Proteasome assembly chaperone 4 from Pteriomorphia belongs to a family of proteins that help build the proteasome. The site considered here sets a mixed chemical problem. Its strands present a greasy surface of leucine, valine, methionine and phenylalanine, interrupted by tyrosine and tryptophan, while the loops around it carry lysine, serine and asparagine. A binder has to bury oily side chains against the strands and still satisfy the polar, partly positive rim.

The structures and rankings discussed below all come out of computer prediction; nothing here has been measured.

Target sequence: MSSMIEPQLKYHVFSDKIMDTVVNFQVLKLKDSFYVWIGSSNKLGNVTVAMPTKFSSVPSGSVLLGPSDSHCLTIAQRLAKKTGRQVFVSGTVDYNQLMLPLIEKRIGQELQNFPEKFYDPS

Starting minibinder, 70 residues: QDSDEEQFTKFFVATLMKQLLEVFKKFLDEADDDDDLDEDEREMTKRVREAVQDVEEFLEEFEEEVEEEH

Predicted structure:
């Protein structure tokens, strides 16, 4: 067996300093969906999923772990609407109300600049 | 320095994905016990099941690379 074999890791990491807090992001590209983790610690946090629906302009969503009013769910629904894909979002997004829009904007910028890190274009 | 950051990232990614799998599987067990799912809920369940397979393949390939040192 040779160590020359590269693993097929389909993940993308980035970070930003938002209002004096370093926020980390990890994206895992899945077959027909993607996963985004947001946090400042080693904790999975809340876990949510959103999926576009034929019957509503608001994507369907569910909280898989955590409180029903998780900000992760809002982020997942907005990303699903924007991309037309199922999106999983997890993390510790208990940041104050001023940070949440900045966090969402930063994810949107990354998606705009590097869409291939989130999904296959075709 | 860069090596330390790479090790932290790899450890953190693997740890998160294992925890995520546990959450997904609990959701699927609950969905399998519920006969009253609507069409959207059934589709979401199906896609979560597919995501479990994707994440398991990711972790398996990651761990196999580590074990194939020889």
């Amino acid at each position: 067996m040779s160590s020359m074999i590269e693993p097929q890791l389909k993940y993308h990491v980035f970070s930003d300093k938002i209002m004096d807090t370093v926020v980390n992001f990890q994206v895992l590209k899945l077959k027909d969906s993607f996963y985004v983790w947001i946090g400042s610690s080693n904790k999975l946090g809340n876990v949510t999923v959103a999926m576009p629906t034929k019957f509503s302009s608001v994507p369907s969503g569910s909280v898989l772990l955590g409180p029903s009013d998780s900000h992760c769910l809002t982020i997942a629904q907005r990303l699903a609407k924007k991309t037309g894909r199922q999106v999983f979002v997890s993390g510790t997004v208990d940041y104050n109300q001023l940070m949440l829009p900045l966090i969402e904007k930063r994810i949107g910028q990354e998606l705009q600049n590097f869409p291939e890190k989130f999904y296959d274009p075709s | 320095q860069d090596s330390d950051e790479e090790q932290f990232t790899k450890f953190f990614v693997a740890t998160l994905m294992k925890q995520l799998l546990e959450v997904f599987k609990k959701f699927l067990d609950e969905a399998d016990d519920d006969d009253d799912l609507d069409e959207d809920e059934r589709e979401m369940t199906k896609r979560v099941r597919e995501a479990v397979q994707d994440v398991e393949e990711f972790l398996e390939e990651f761990e196999e690379e580590v074990e194939e040192e020889h």

The starting binder lays two helices on the site. From helix 1, Phe12, Leu16, Leu20, Val23 and Phe24 face the target's Trp37, Val47, Leu64 and Phe88, among others. From helix 2, Met44 meets the target's Val49 and Met51, Ala51 meets Phe88, and Asp54 hydrogen-bonds to the backbone of the target's Lys31. Each variant below is compared with the reference, meaning the best design so far.

## Variant 1: positions 40 and 51

Q: Two swaps are made together in helix 2 of the binder, Asp40 to Ser and Ala51 to Trp. How does the pair rank?

A: It ranks far worse, so the starting design remains the reference. There, Ala51 sits against the target's Phe88, and Asp40 lies at the edge of Met51, Thr53 and Phe55. The variant has no dependable predicted placement, so there are no new contacts to interpret. Tryptophan may simply be too bulky for the space alanine occupies, but the pair is never separated.

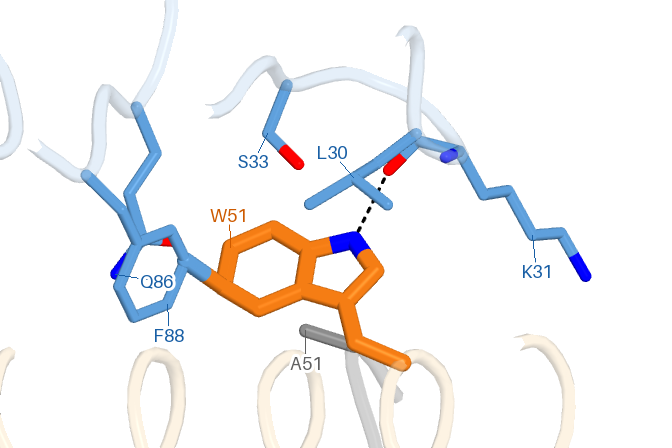
Ala51 to Trp, with the old side chain in gray, the new one in orange and the target's Leu30, Lys31, Ser33, Gln86 and Phe88 in blue. The close-ups each come from a single predicted structure, whose polar contacts are dashed; the description keeps to bonds found in a majority of the models.

## Variant 2: positions 20 and 40

Q: Leu20 to Ile, in helix 1, is combined with Asp40 to Lys, in helix 2. One swap only reshapes an oily side chain; the other reverses a charge. What follows?

A: Predicted affinity falls, and the reference is kept. Ile20 still touches the target's Tyr35 and Val47 and even adds Leu44. Lys40 trades a faint contact with Met51, Thr53 and Phe55 for an equally faint one with Ser60. These contacts don't explain the loss, nor do they show which swap causes it.

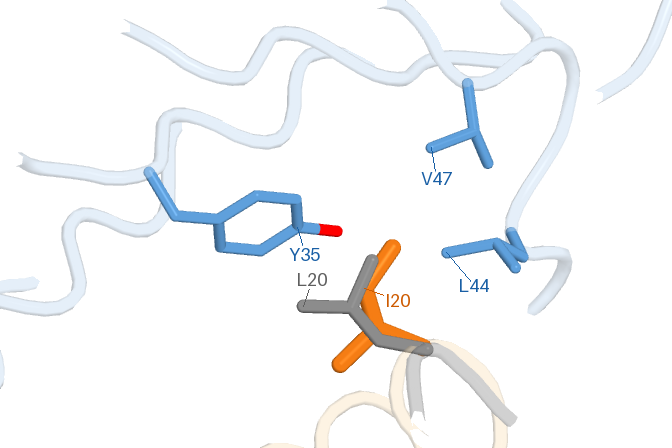
Leu20 to Ile, beside the target's Tyr35, Leu44 and Val47.

## Variant 3: positions 27 and 62

Q: Phe27 to Trp, in helix 1, comes with Phe62 to Leu, in helix 2. Does exchanging one aromatic and removing another help?

A: The variant ranks better and becomes the new reference. Trp27 rests on the target's Leu64, just as Phe27 does. Phe62 has no steady contact with the target, whereas Leu62 grazes Tyr11. Leu20 also picks up Leu44, while Glu65 lets go of Pro7. Tryptophan's larger greasy surface may suit Leu64, but credit can't be divided between the two swaps.

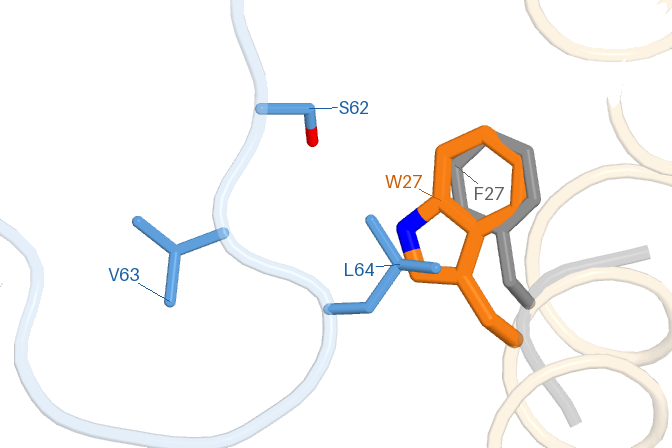
Phe27 to Trp, beside the target's Ser62, Val63 and Leu64.

## Variant 4: position 54

Q: Asp54, in helix 2, is swapped to Lys. Can a positive side chain do the job here?

A: No: the variant is far inferior by the score, and Asp54 stays. Asp54 lies on the target's Leu30 and hydrogen-bonds to the backbone of Lys31. Lys54 keeps the first contact and loses the second. A likely reason is charge, since the swap brings a positive group close to the target's own lysine. A new hydrogen bond from Gln19 to the backbone of Leu44 doesn't make up for it.

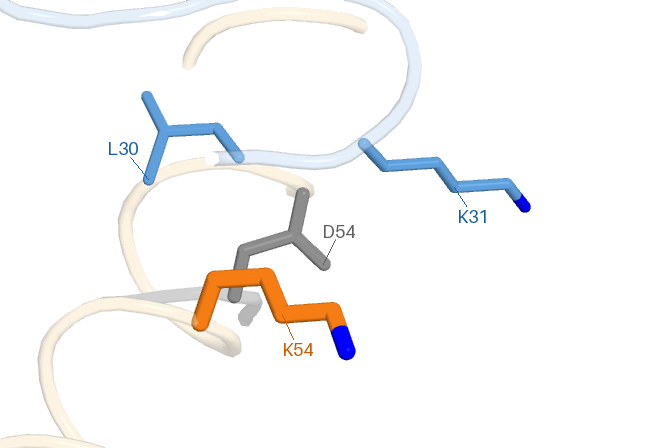
Asp54 to Lys, beside the target's Leu30 and Lys31.

## Variant 5: positions 16 and 47

Q: Two swaps each bring in an aromatic ring: Leu16 to Tyr in helix 1 and Arg47 to Phe in helix 2. Is more aromatic surface an advantage?

A: Not in this pairing, which ranks far lower; the reference is unchanged. Leu16 sits against the target's Trp37 and Leu44, and Arg47 lies along Gln86. With both replaced, the binder has no trustworthy predicted position on the target. The result warns against the pair without showing which member does the damage.

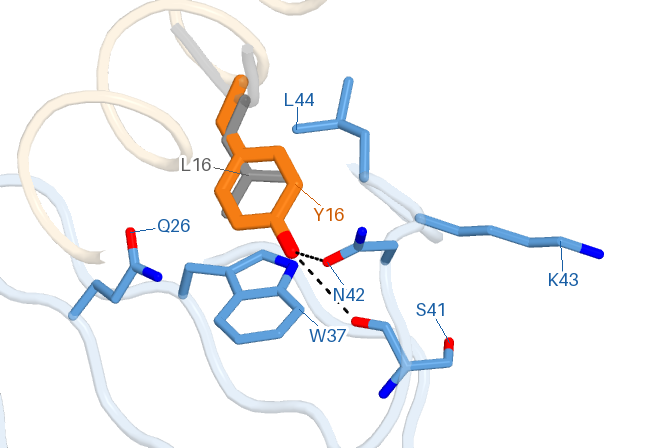
Leu16 to Tyr, beside the target's Gln26, Trp37, Ser41, Asn42, Lys43 and Leu44.

## Variant 6: position 10

Q: The binder's Lys10, early in helix 1, is swapped to Tyr. Does losing its charge matter?

A: Hardly: the variant ranks level with the reference, which is kept. Lys10 lies against the target's Tyr11; Tyr10 gives that up for a light touch on Gln8. Elsewhere, Phe58 loses the target's Leu9. The steady score suggests that this contact at the edge of the interface contributes little.

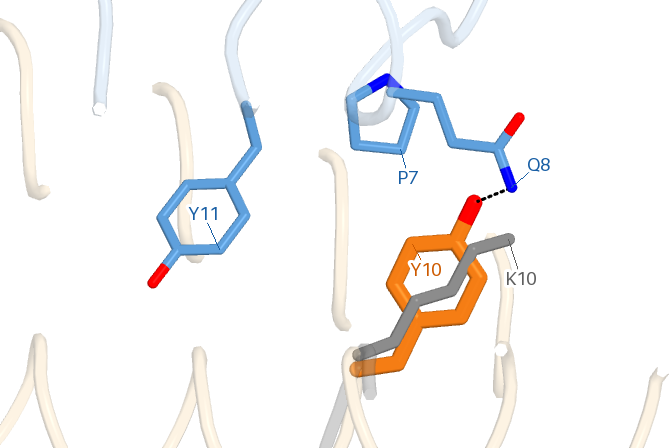
Lys10 to Tyr, beside the target's Pro7, Gln8 and Tyr11.

## Variant 7: positions 20 and 54

Q: Leu20 to Glu puts an acid in helix 1, while Asp54 to Gln removes one from helix 2. Can the binder bear both?

A: It can't, by the score: predicted affinity falls steeply, and the reference stands. Glu20 still touches Tyr35, Leu44 and Val47 and gains hydrogen bonds to the target's Tyr35 and Ser90. Gln54 even keeps the hydrogen bond to the backbone of Lys31. The contact list therefore looks healthy while the ranking collapses. One plausible cause is the cost of burying a charged Glu20 among oily neighbors, though the swaps are not tested apart.

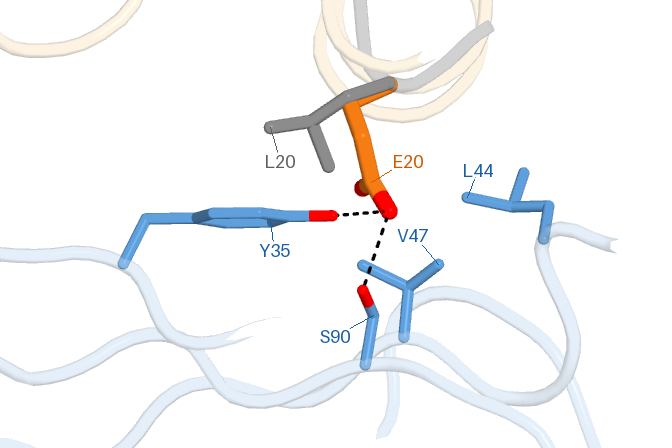
Leu20 to Glu, beside the target's Tyr35, Leu44, Val47 and Ser90.

## Variant 8: positions 27 and 58

Q: Trp27 returns to Phe in helix 1, and Phe58 becomes Ile in helix 2. What happens when both aromatics shrink?

A: The score barely moves, so the reference keeps its place. Phe27 holds on to the target's Leu64. Phe58 covers Leu9, Tyr11 and Leu28, whereas Ile58 touches only the target's Lys10. Small shifts follow along helix 1, where Leu16 exchanges Leu44 for Gln26. Either both swaps are nearly neutral or their effects cancel; the contacts can't say which.

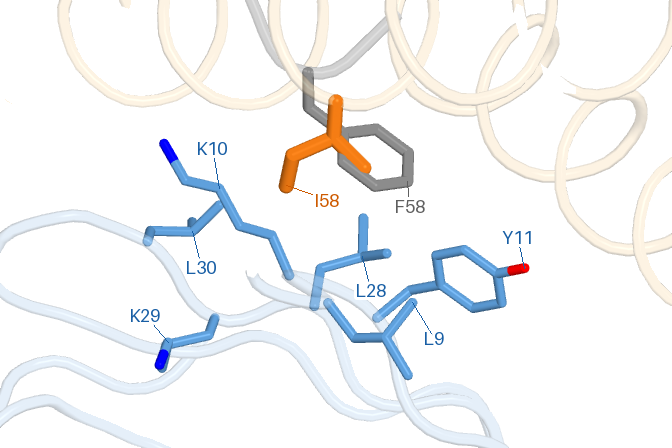
Phe58 to Ile, beside the target's Leu9, Lys10, Tyr11, Leu28, Lys29 and Leu30.

## Variant 9: position 23

Q: Val23, in helix 1, is swapped to Asn, a side chain of similar size but polar. Is size enough?

A: It isn't; the variant ranks worse and Val23 is retained. Val23 nestles against the target's Val47, Leu64 and Leu65. Asn23 keeps Val47 and Leu65 but loses Leu64. The probable reason is polarity, because an amide gains little from a purely greasy pocket.

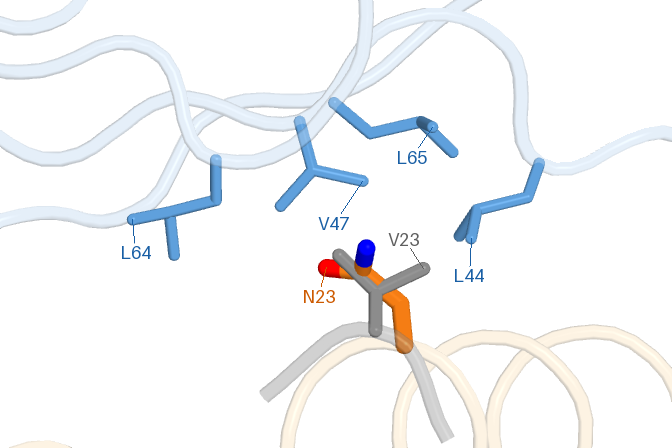
Val23 to Asn, beside the target's Leu44, Val47, Leu64 and Leu65.

## Variant 10: positions 20 and 58

Q: Leu20 to Val trims helix 1, and Phe58 to Arg puts a charge on helix 2. Does the pair pay for these losses?

A: There is no clear change in rank, and the reference carries on. Val20 keeps the target's Tyr35 and Leu44 but no longer reaches Val47. Arg58 keeps Leu28 and gives up Leu9 and Tyr11, while nearby Val55 gains Leu28. Position 58 looks tolerant, although an offsetting effect from position 20 can't be excluded.

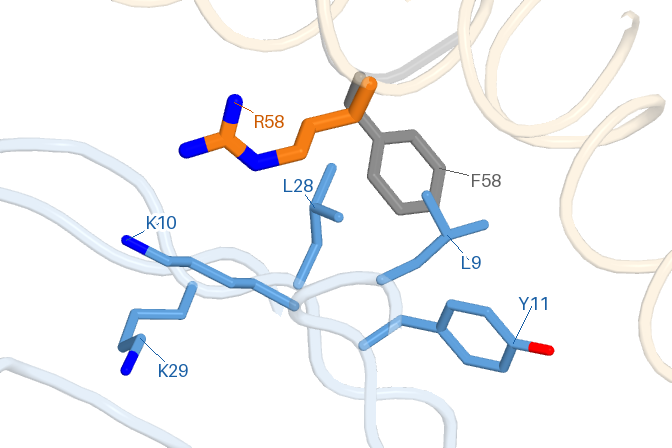
Phe58 to Arg, beside the target's Leu9, Lys10, Tyr11, Leu28 and Lys29.

## Variant 11: position 13

Q: Val13 to Pro places a proline within helix 1, a residue that usually fits poorly inside a helix. Does the score object?

A: It doesn't: the variant and the reference rank about equally, and Val13 stays. Pro13 still meets the target's Tyr11, as Val13 does. Thr9 loses the target's Val13, and Phe58 loses Leu9. The surviving Tyr11 contact may help explain the small effect, but the even score is no general license for proline in helices.

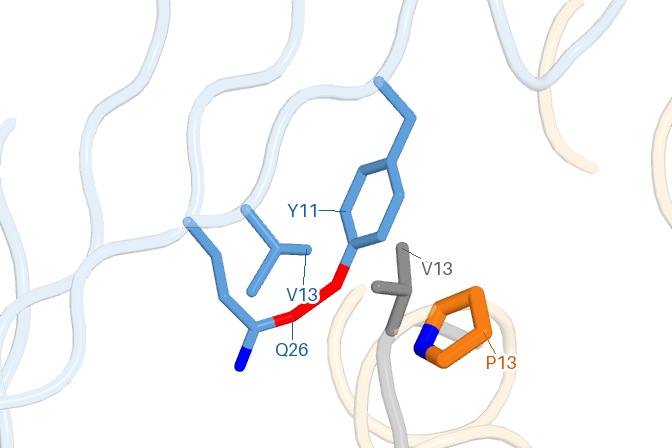
Val13 to Pro, beside the target's Tyr11, Val13 and Gln26.

## Variant 12: positions 39 and 48

Q: Glu39 to Pro, near the start of helix 2, joins Val48 to Thr farther along it. What does the pair achieve?

A: Predicted affinity rises, and this variant becomes the reference. Position 39 has no steady target contact before or after. Thr48 keeps Val48's contact with the target's Phe88 and adds a hydrogen bond to Gln86, so a small polar group plausibly suits this spot. Asp40 also gains Ser60, while Met44 loses Val49 and Glu50 comes near the like-charged Asp32. Proline's share in the gain is unknown.

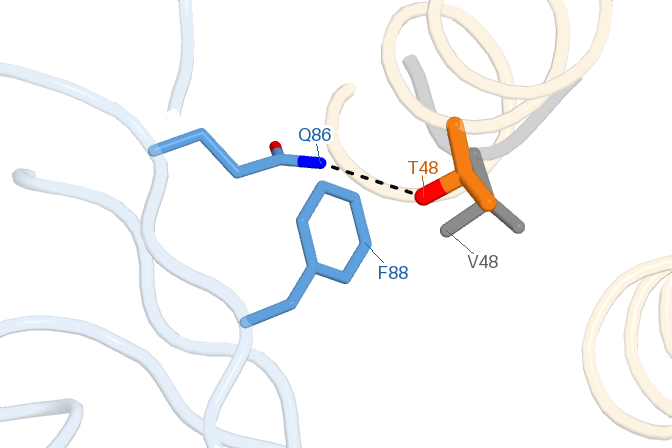
Val48 to Thr, beside the target's Gln86 and Phe88.

## Variant 13: position 20

Q: Leu20 is swapped to Phe, alone this time. Does a larger oily side chain improve helix 1?

A: The variant ranks lower, and Leu20 remains. Phe20 keeps the target's Tyr35 and Leu44 and exchanges Val47 for Phe88. Around it, Ala51 loses Phe88 and Asp40 loses a hydrogen bond to Thr53. The ring is perhaps too large here, winning its own contact at its neighbors' expense.

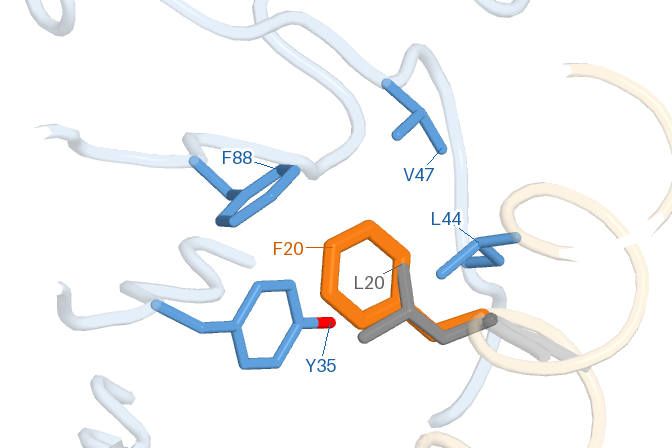
Leu20 to Phe, beside the target's Tyr35, Leu44, Val47 and Phe88.

## Variant 14: positions 24 and 61

Q: Phe24 to Ala strips a ring from helix 1, while Glu61 to Thr removes a charge from helix 2. How much is lost?

A: Little or nothing by the score, and the reference is kept. Phe24 covers the target's Leu64 and Phe88; Ala24 only brushes Leu64. Position 61 has no steady target contact either way. Met44 regains Val49, but Leu20 loses Leu44. The contacts alone would suggest a penalty, so the level result remains unexplained.

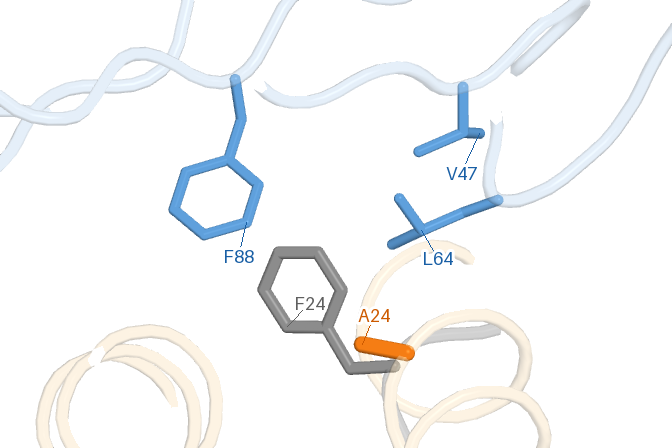
Phe24 to Ala, beside the target's Val47, Leu64 and Phe88.

## Variant 15: positions 20 and 55

Q: Tyrosine enters both helices, through Leu20 to Tyr and Val55 to Tyr. Do the extra contacts pay?

A: The variant is inferior by the score, so the reference holds. Tyr20 keeps Tyr35, Leu44 and Val47 and adds contact and a hydrogen bond with the target's Ser90. Tyr55 keeps Leu30 and adds Leu28. Meanwhile Met17 loses Tyr35, Val23 loses Leu65 and Phe24 loses Leu64. Bulk may be disturbing the neighbors, but the two tyrosines can't be judged separately.

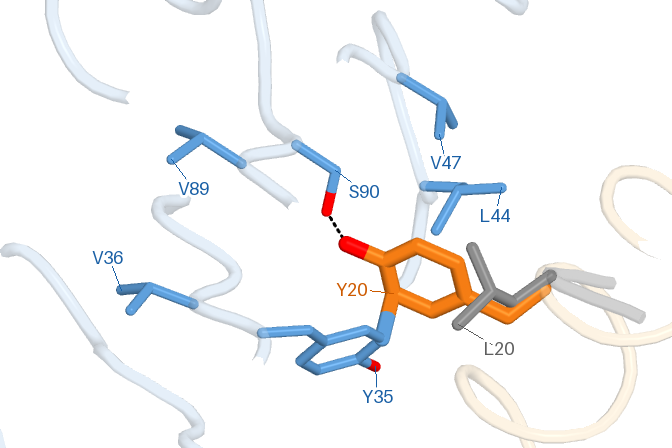
Leu20 to Tyr, beside the target's Tyr35, Val36, Leu44, Val47, Val89 and Ser90.

## Variant 16: position 58

Q: Phe58, in helix 2, is swapped to Leu, with nothing else altered. Is the ring needed?

A: Apparently not: the variant ranks better and replaces the reference. Phe58 touches the target's Lys10, Tyr11 and Leu28; Leu58 touches Leu9 and Lys10. Nearby, Asp54 gains Leu9, Val13 gains Gln26 and Met44 gains Val49, while Met17 loses Tyr35. A smaller oily side chain may let its surroundings settle better, though the contacts don't prove it.

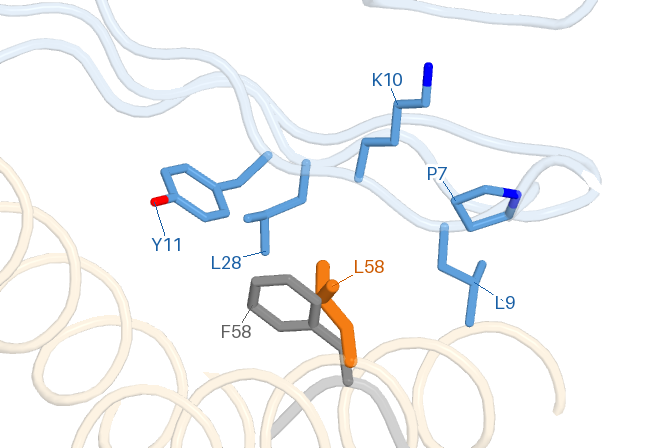
Phe58 to Leu, beside the target's Pro7, Leu9, Lys10, Tyr11 and Leu28.

## What this target wants from a binder

The last variant is the best design overall, and it ranks far better than the start. It carries five swaps: Phe27 to Trp, Glu39 to Pro, Val48 to Thr, Phe58 to Leu and Phe62 to Leu.

Final sequence: QDSDEEQFTKFFVATLMKQLLEVFKKWLDEADDDDDLDPDEREMTKRTREAVQDVEELLEELEEEVEEEH

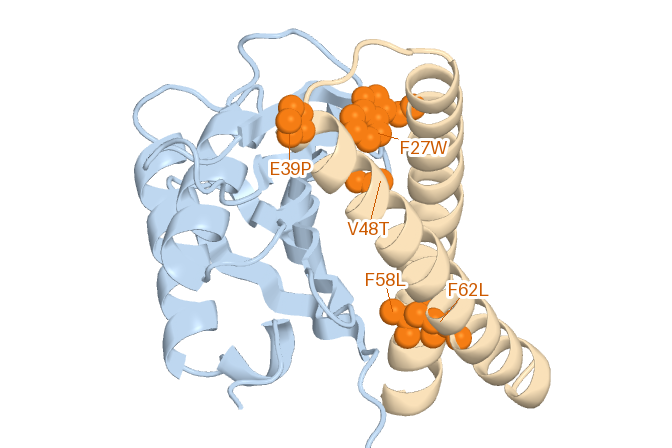
The whole final complex, with the target in pale blue, the binder in pale orange and the side chains that differ from the start as orange spheres.

The predictions favor an oily stripe along helix 1. Position 23 wants a greasy side chain such as valine against Val47, Leu64 and Leu65, and the lone swap to asparagine ranks worse. Position 20 favors leucine: phenylalanine alone ranks worse, and isoleucine, tyrosine and glutamate all do worse in pairs. Valine there holds level, but only alongside another swap. Leu16, against Trp37 and Leu44, is best left alone, though its tyrosine variant is also a double.

On helix 2, position 54 wants an acid beside the target's Lys31, and lysine there is clearly disfavored. Threonine at 48 can serve both Phe88 and Gln86, and leucine at 58 is favored over phenylalanine. Trp27 and Leu62 arrive together, as do Pro39 and Thr48, so their separate worth stays open.

Avoid polar side chains in the greasy center, positive charge near Lys31 and, more tentatively, large rings where helix 2 lies close, as at Ala51. Positions 10 and 13 look forgiving. Above all, don't simply count contacts: several variants gain them and still rank worse.